# A nanobody against a bAvd-like domain-containing protein

Target, a bAvd-like domain-containing protein from Halomonadaceae: MKEAPKRVQPLAIVERYDQAVAYLYPIIQNIPRRHGRYRDKLLDALFAVPGLIYTAAKSNQVSRIYHADAALAELRWLLRFAAAPAQKLITTHQHETASIHLAEVGKMVGAWINAKR

Starting nanobody (both chains are numbered sequentially, without an antibody scheme): QVQLQESGGGLVQPGGSLRLSCAASGSDFDPYIMGWYRQDPGKGRELVALIIGVTIETYAGSVKGRFTISRDNAKNTVYLEMSSLKPEDTAVYYCNAGNFSGGYRFLQFWGQGTQVTVSS

Folding the sequences together gives this model.
């Protein structure tokens, strides 16, 4: 019966996101100091998402859920750029694995938006 | 404003055990993520263990089954219980903690490190 889910809860989205953090945090921390501004931007983007999810849950406004979704999209963009051949700050494999994590979170956020329409 | 202080390092024989502690001061800090890294001279810092929120603990493959991370929220302290220590665990161990500030800024802090030496 756990495979027939009801509406996705905001806490469940954060719990899934914690798994993405567990993967990404040590990878981003290893970005060399010479790229420190970009590393710090990635950290900011990584940790912006939980706060936006909690804010959206507290407000119960669908517009706030879209803000969390946009933050997730920005993080995915920053990771794609970090993996690009010109940067090579993370590997292609690391980017692919992170994308799987973030896609699962995105599906949960999308379900949350649909439930509030 | 947050300061992290490691303790518990030292010299131990192979197969031995140590408990590292990292106390956080700066009264309003409730870190979302805490963890331990280690570093050999001339290399980058290697993840050892992370604790994220309340429930997620992640370990480097080289320490799984031998090391356990935990935290005591009442004391703002994170621990690393190390057992079955090997010479390759020799390193400076650094505590790391972080939280988001104002929703978009990640604040992180590092301790000064504590030496662990595993040698017969």
């Amino acid at each position: 019966m756990k495979e027939a889910p009801k509406r996705v809860q905001p806490l469940a989205i954060v719990e899934r996101y914690d798994q993405a953090v567990a993967y990404l945090y040590p990878i981003i921390q290893n970005i060399p100091r010479r790229h420190g501004r970009y590393r710090d931007k990635l950290l900011d983007a990584l940790f912006a998402v939980p706060g936006l999810i909690y804010t959206a849950a507290k407000s119960n406004q669908v517009s706030r859920i879209y803000h969390a979704d946009a933050a997730l999209a920005e993080l995915r963009w920053l990771l794609r750029f970090a993996a690009a051949p010109a940067q090579k700050l993370i590997t292609t494999h690391q980017h692919e694995t992170a994308s799987i994590h973030l896609a699962e979170v995105g599906k949960m956020v999308g379900a949350w938006i649909n439930a509030k329409r | 404003q947050v300061q992290l202080q490691e303790s518990g390092g030292g010299l131990v024989q192979p197969g031995g055990s140590l408990r590292l502690s990292c106390a956080a001061s700066g009264s309003d800090f409730d870190p979302y993520i805490m963890g331990w890294y280690r570093q050999d001279p001339g290399k980058g810092r290697e993840l050892v263990a992370l604790i994220i929120g309340v429930t997620i603990e992640t370990y480097a493959g080289s320490v799984k089954g031998r090391f356990t991370i935990s935290r005591d929220n009442a004391k703002n302290t994170v621990y690393l219980e190390m057992s079955s220590l090997k010479p390759e665990d020799t390193a400076v161990y650094y505590c790391n903690a972080g939280n988001f500030s104002g929703g978009y800024r990640f604040l992180q802090f590092w301790g000064q490190g504590t030496q662990v030496t595993v040698s017969s």

All structures and binding effects described here were computed, and none was measured.

## CDR3 and the target's Phe47

The first design carried F100D, in CDR3, where the binder's Phe100 had rested against the target's Phe47 and Pro50. Predicted binding deteriorated relative to the starting nanobody, which remained the reference. No reliable pose emerged, so the contacts of Asp100 could not be read. A carboxylate is costly to remove from water and was probably a poor partner for this nonpolar patch.

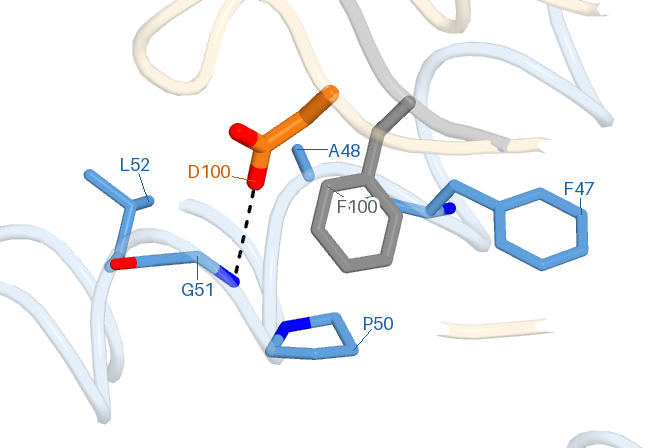
F100D beside target Phe47, Ala48, Pro50, Gly51 and Leu52, with the old side chain in gray, the new one in orange and target residues in blue. Throughout, dashed lines are the polar contacts of just the one model drawn; some don't hold up in repeat predictions, and the text doesn't count them.

F100M replaced the same ring, the partner of target Phe47 and Pro50, with a flexible hydrophobic chain. This binder was predicted to outbind the reference by a wide margin and became the new reference. Met100 kept the contact with Phe47 and reached Ala48 in place of Pro50, while the binder's Thr58 met target Ala22. Methionine probably followed the helix surface more closely than a rigid ring could.

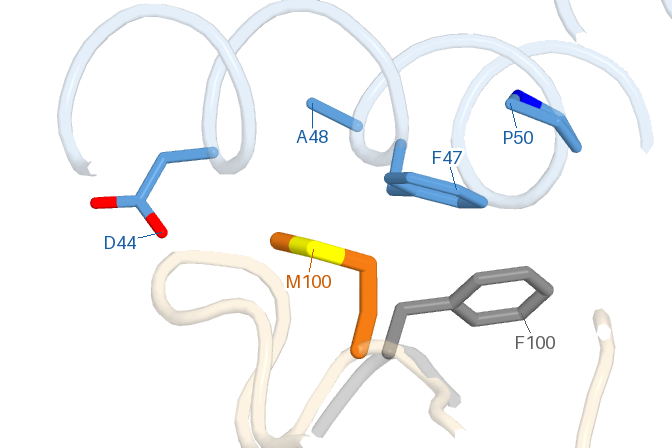
F100M with target Asp44, Phe47, Ala48 and Pro50.

G102P altered a CDR3 glycine that had no lasting contact with the target. The variant showed a loss in predicted affinity and was dropped. Pro102 found no partner either, and the binder's Gln108 lost a hydrogen bond to target Tyr25. Proline restricts the backbone far more than glycine does, so it may have disturbed the shape of the loop.

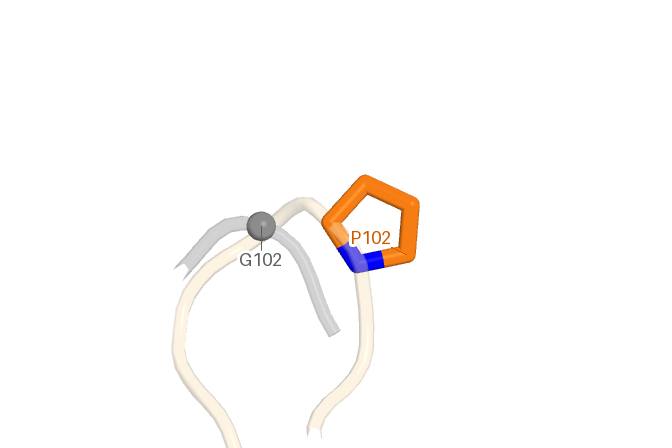
G102P, with no target residue near enough to draw.

## CDR2 and CDR3 around the target's Tyr25 and Asp44

Next came N96S, at the base of CDR3, where the binder's Asn96 had hydrogen-bonded to target Tyr25. The result was a looser binder in the prediction, and Asn96 stayed. Ser96 made no persistent contact, although the binder's Tyr32 gained packing against target Asp18. Serine can form hydrogen bonds, but it was probably too short to reach the tyrosine.

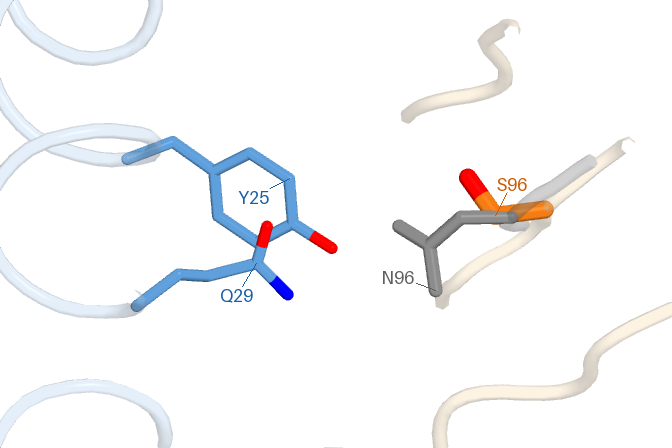
N96S with target Tyr25 and Gln29.

L50Y enlarged a CDR2 residue that had lain against the target's Tyr25 and Pro26. Computed binding fell below that of the reference. Tyr50 kept both partners, leaned on target Ala22 and hydrogen-bonded to its backbone. The binder's Tyr32 also gained packing against Asp18, but its Thr58 lost Ala22. The larger ring may have crowded its neighbors, at a cost that the new hydrogen bond did not repay.

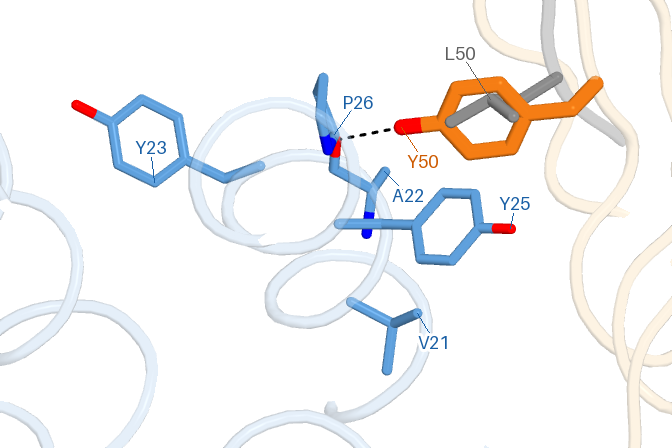
L50Y with target Val21, Ala22, Tyr23, Tyr25 and Pro26.

Y104G removed a CDR3 side chain that had only grazed target Asp44. The binder with this edit was predicted to roughly match the reference, and the edit was not kept. Gly104 stayed in equally faint contact with Asp44, which suggested that the ring had contributed little to the interface.

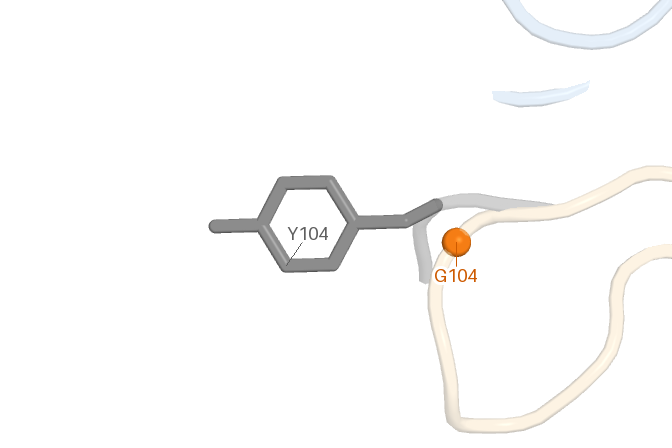
Y104G, with no target residue close enough to appear.

L50V shortened the binder's leucine that had touched target Tyr25 and Pro26. The variant suffered a large loss in predicted affinity. Val50 held Tyr25 but no longer reached Pro26. The binder's Gln108 lost its hydrogen bond to Tyr25, while its Tyr37 picked up target Gln29. Taken with L50Y, this pointed to a site sensitive to size and shape, where leucine fitted better than a smaller or larger residue.

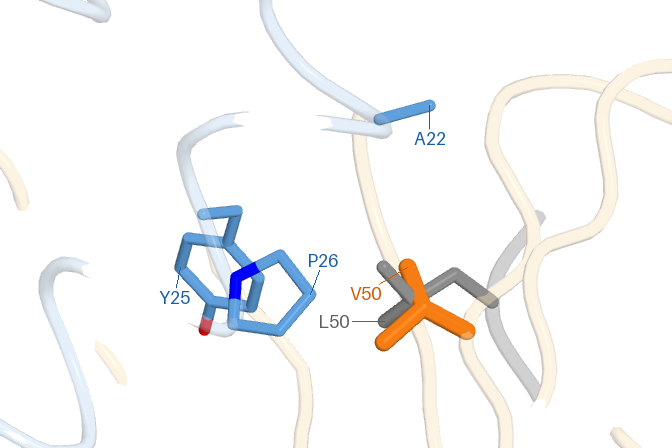
L50V with target Ala22, Tyr25 and Pro26.

F106P changed a CDR3 residue whose ring had sat against target Tyr25, Leu43 and Phe47, and whose backbone had hydrogen-bonded to Asp44. The modelled binder was about as tight as the reference, which was retained. Pro106 had no stable contact, and the binder's Met100 lost Phe47. However, the binder's Leu107 now met target Leu43, its Ile33 met Val21 and its Tyr32 packed against Asp18. These gains may have offset the losses.

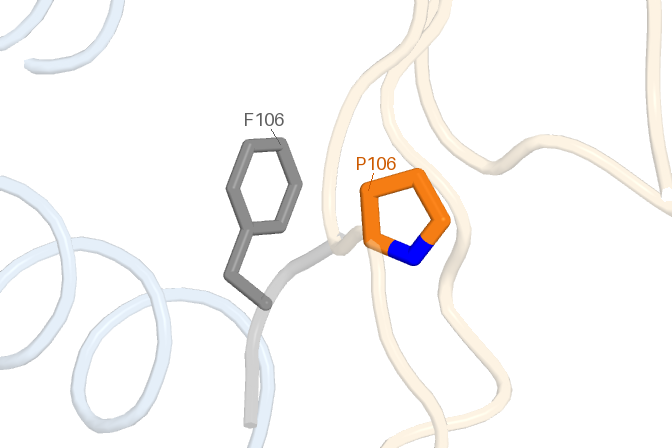
F106P, with the old binder laid onto the new pose and no target residue near enough to draw.

## CDR1 and CDR3 at the target's Tyr25 and Phe47

I33V trimmed a carbon from a CDR1 residue that had touched the target's Tyr25 and Phe47. Predicted binding improved, and this design, carrying F100M and I33V, became the reference. Val33 kept both aromatic partners. The binder's Tyr32 gained packing against target Asp18, and its Ile56 reached Gln19. The smaller side chain may have let the neighboring loops settle closer to the target.

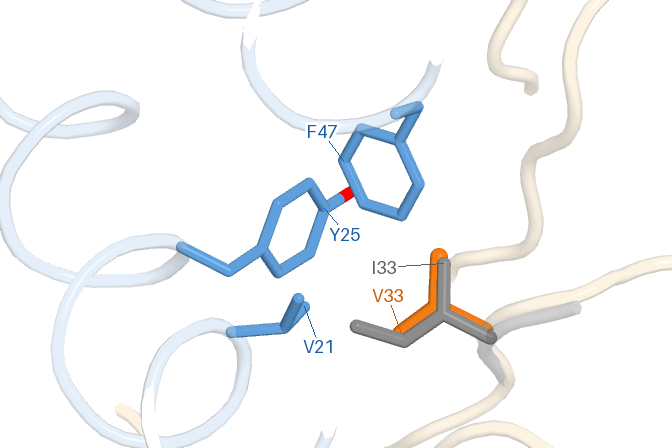
I33V with target Val21, Tyr25 and Phe47.

N96Y put an aromatic ring in place of the binder's asparagine that had hydrogen-bonded to target Tyr25. This binder was predicted to underperform the reference badly. Tyr96 both hydrogen-bonded to Tyr25 and pressed against it, but the binder's Val33 and Gln108 lost their hold on that residue. Its Thr58 also lost target Ala22, while its Tyr32 gained Val21. Serine had seemed too short here, and tyrosine was probably bulky enough to displace other contacts.

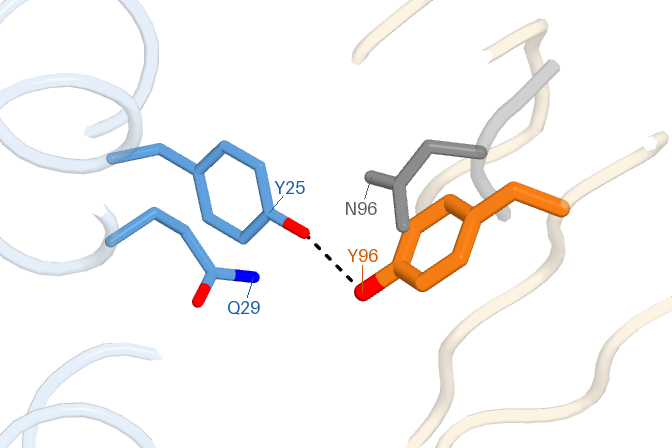
N96Y with target Tyr25 and Gln29.

M100N placed a polar amide where the binder's methionine had covered target Phe47 and Ala48. Computed affinity dropped sharply, and Met100 stayed. Asn100 still touched Phe47 and hydrogen-bonded to its backbone, but no longer reached Ala48. The binder's Tyr32 gained target Val21. As with aspartate, a short polar group seemed a poor substitute for hydrophobic cover, even with a hydrogen bond added.

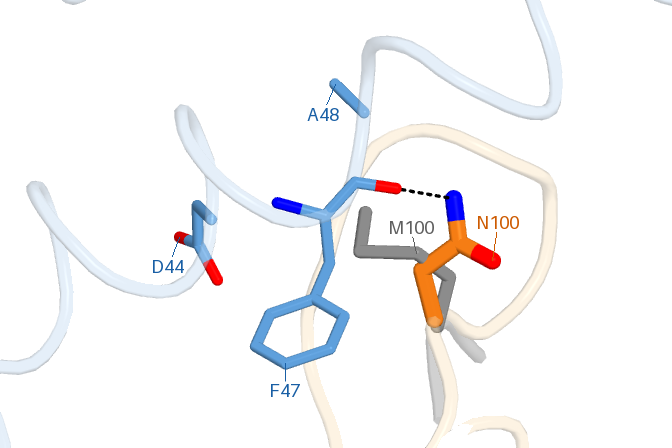
M100N with target Asp44, Phe47 and Ala48.

## The target's surface from Asp18 to Phe47

T55I altered a CDR2 threonine that had no regular partner on the target. The resulting binder was predicted to be about as tight as the reference and was not adopted. Ile55 only brushed target Glu15, and the binder's Ile56 lost Gln19. At this polar edge, the added hydrophobic surface apparently found little to bury itself against.

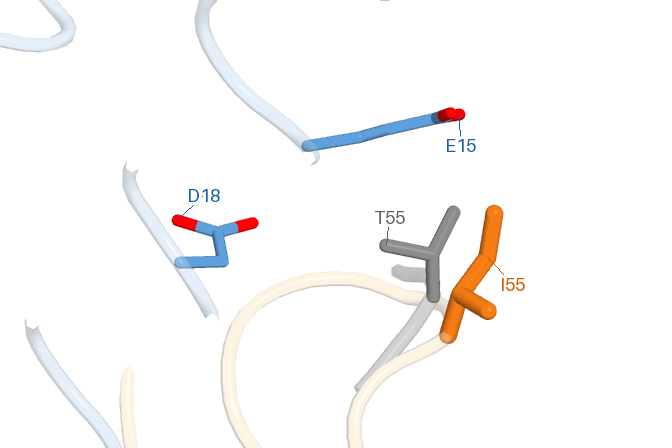
T55I with target Glu15 and Asp18.

F106I exchanged the binder's ring at target Tyr25, Leu43 and Phe47 for a branched chain, at the residue whose backbone had bonded to Asp44. Predicted binding deteriorated greatly, and Phe106 stayed. The nanobody shifted on the target, and Ile106 made no lasting contact. Proline had lost the same contacts at little cost, so their loss alone did not explain the result. The two edits may have led to different loop arrangements, only one of which compensated.

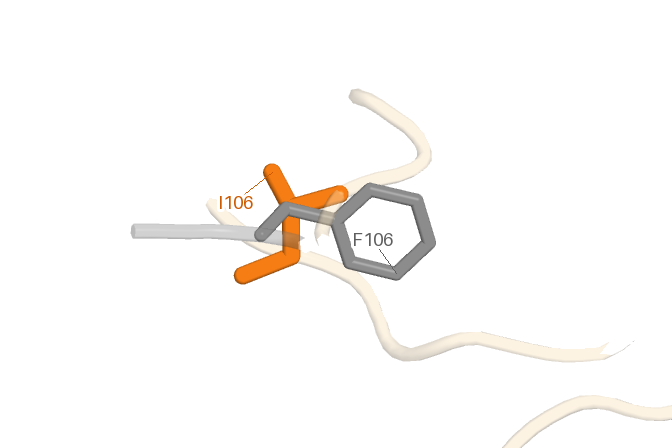
F106I, with the old binder laid onto the new pose and no target residue close enough to show.

Y32V removed a CDR1 ring that had hydrogen-bonded to target Asp18 and lain against Asp18, Phe47 and Pro50. This binder fell short of the reference in the prediction. Val32 retained only Phe47, and the binder's Ile56 lost target Gln19. Tyrosine probably suited the site because its ring covered nonpolar surface while its hydroxyl could reach the carboxylate, and valine could not do both.

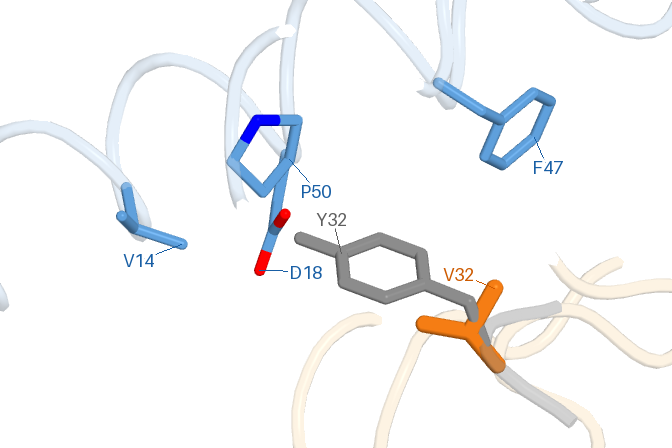
Y32V with target Val14, Asp18, Phe47 and Pro50.

I56T changed a CDR2 isoleucine that had rested against target Asp18 and Gln19. The variant gained predicted affinity and became the reference, keeping F100M and I33V. Thr56 touched only Asp18 and showed no new hydrogen bond, so the contacts did not explain the gain. A smaller, polar side chain may simply have been better suited to these polar neighbors.

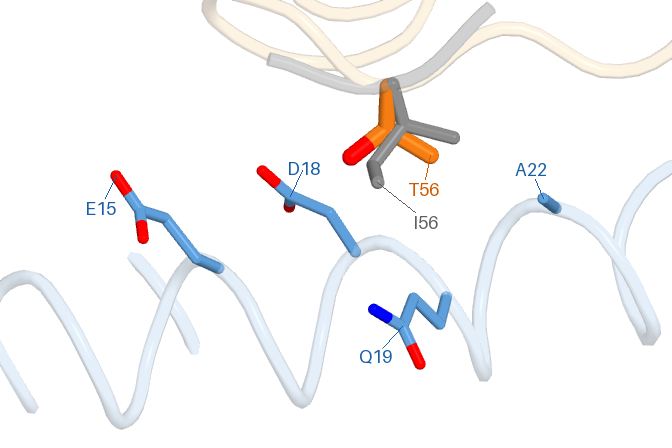
I56T with target Glu15, Asp18, Gln19 and Ala22.

M100L substituted leucine for the binder's methionine at target Phe47 and Ala48. The modelled binder held on about as tightly as the reference, so Met100 was retained. Leu100 kept the same partners. This suggested that the site favored a medium-sized, nonaromatic hydrophobic chain and had no particular need for sulfur.

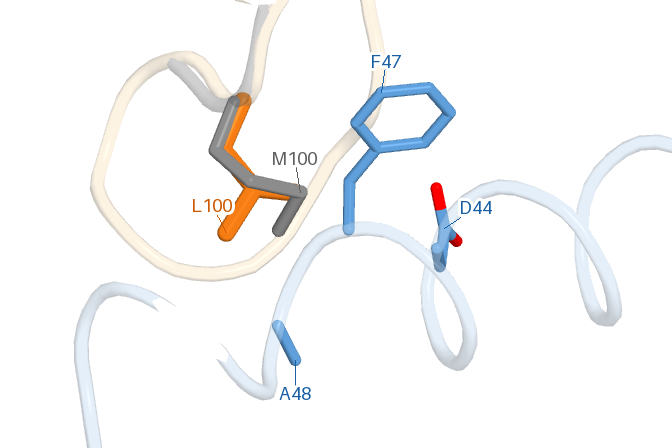
M100L with target Asp44, Phe47 and Ala48.

## The interface as a whole

The best design carried I33V, I56T and F100M. It was predicted to bind far better than the starting nanobody, and its interface was modelled with confidence.

Final nanobody: QVQLQESGGGLVQPGGSLRLSCAASGSDFDPYVMGWYRQDPGKGRELVALIIGVTTETYAGSVKGRFTISRDNAKNTVYLEMSSLKPEDTAVYYCNAGNMSGGYRFLQFWGQGTQVTVSS

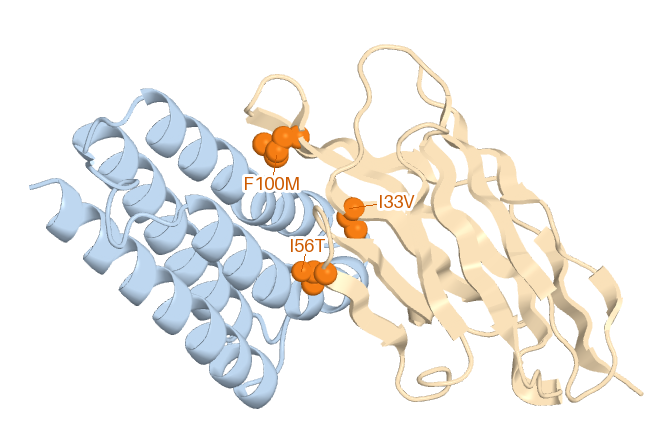
The final complex, with the target in pale blue, the binder in pale orange and the side chains that differ from the start as orange spheres.

The predictions favored a binder that gathered closely around the target's helical residues Tyr25 and Phe47. At Phe47 and Ala48, binder position 100 did best with methionine or leucine, ahead of phenylalanine, while aspartate and asparagine fared poorly. Valine was preferred to isoleucine at binder position 33, which touched both target rings. Phe106 also touched both and was the safer choice at its position, since proline merely broke even and isoleucine was very costly.

Around target Tyr25, the predictions favored exact size: leucine at binder position 50, reaching Pro26 as well, and asparagine at 96, supplying a hydrogen bond. The binder's Gln108 added hydrogen bonds to Tyr25 and Gln29. Near target Asp18, tyrosine was favored at binder position 32 and threonine over isoleucine at 56. The binder's Leu47, Ile52 and Thr58 completed the contact along target Asp18 to Pro26, although they were never varied. The edits at binder positions 55 and 104 made little difference.

The changes to avoid, by these predictions, were short polar residues at binder position 100, proline at 102, and shrinking or enlarging the residues at 50 and 96. An added contact or hydrogen bond was no guarantee of tighter predicted binding when it came at the expense of existing ones.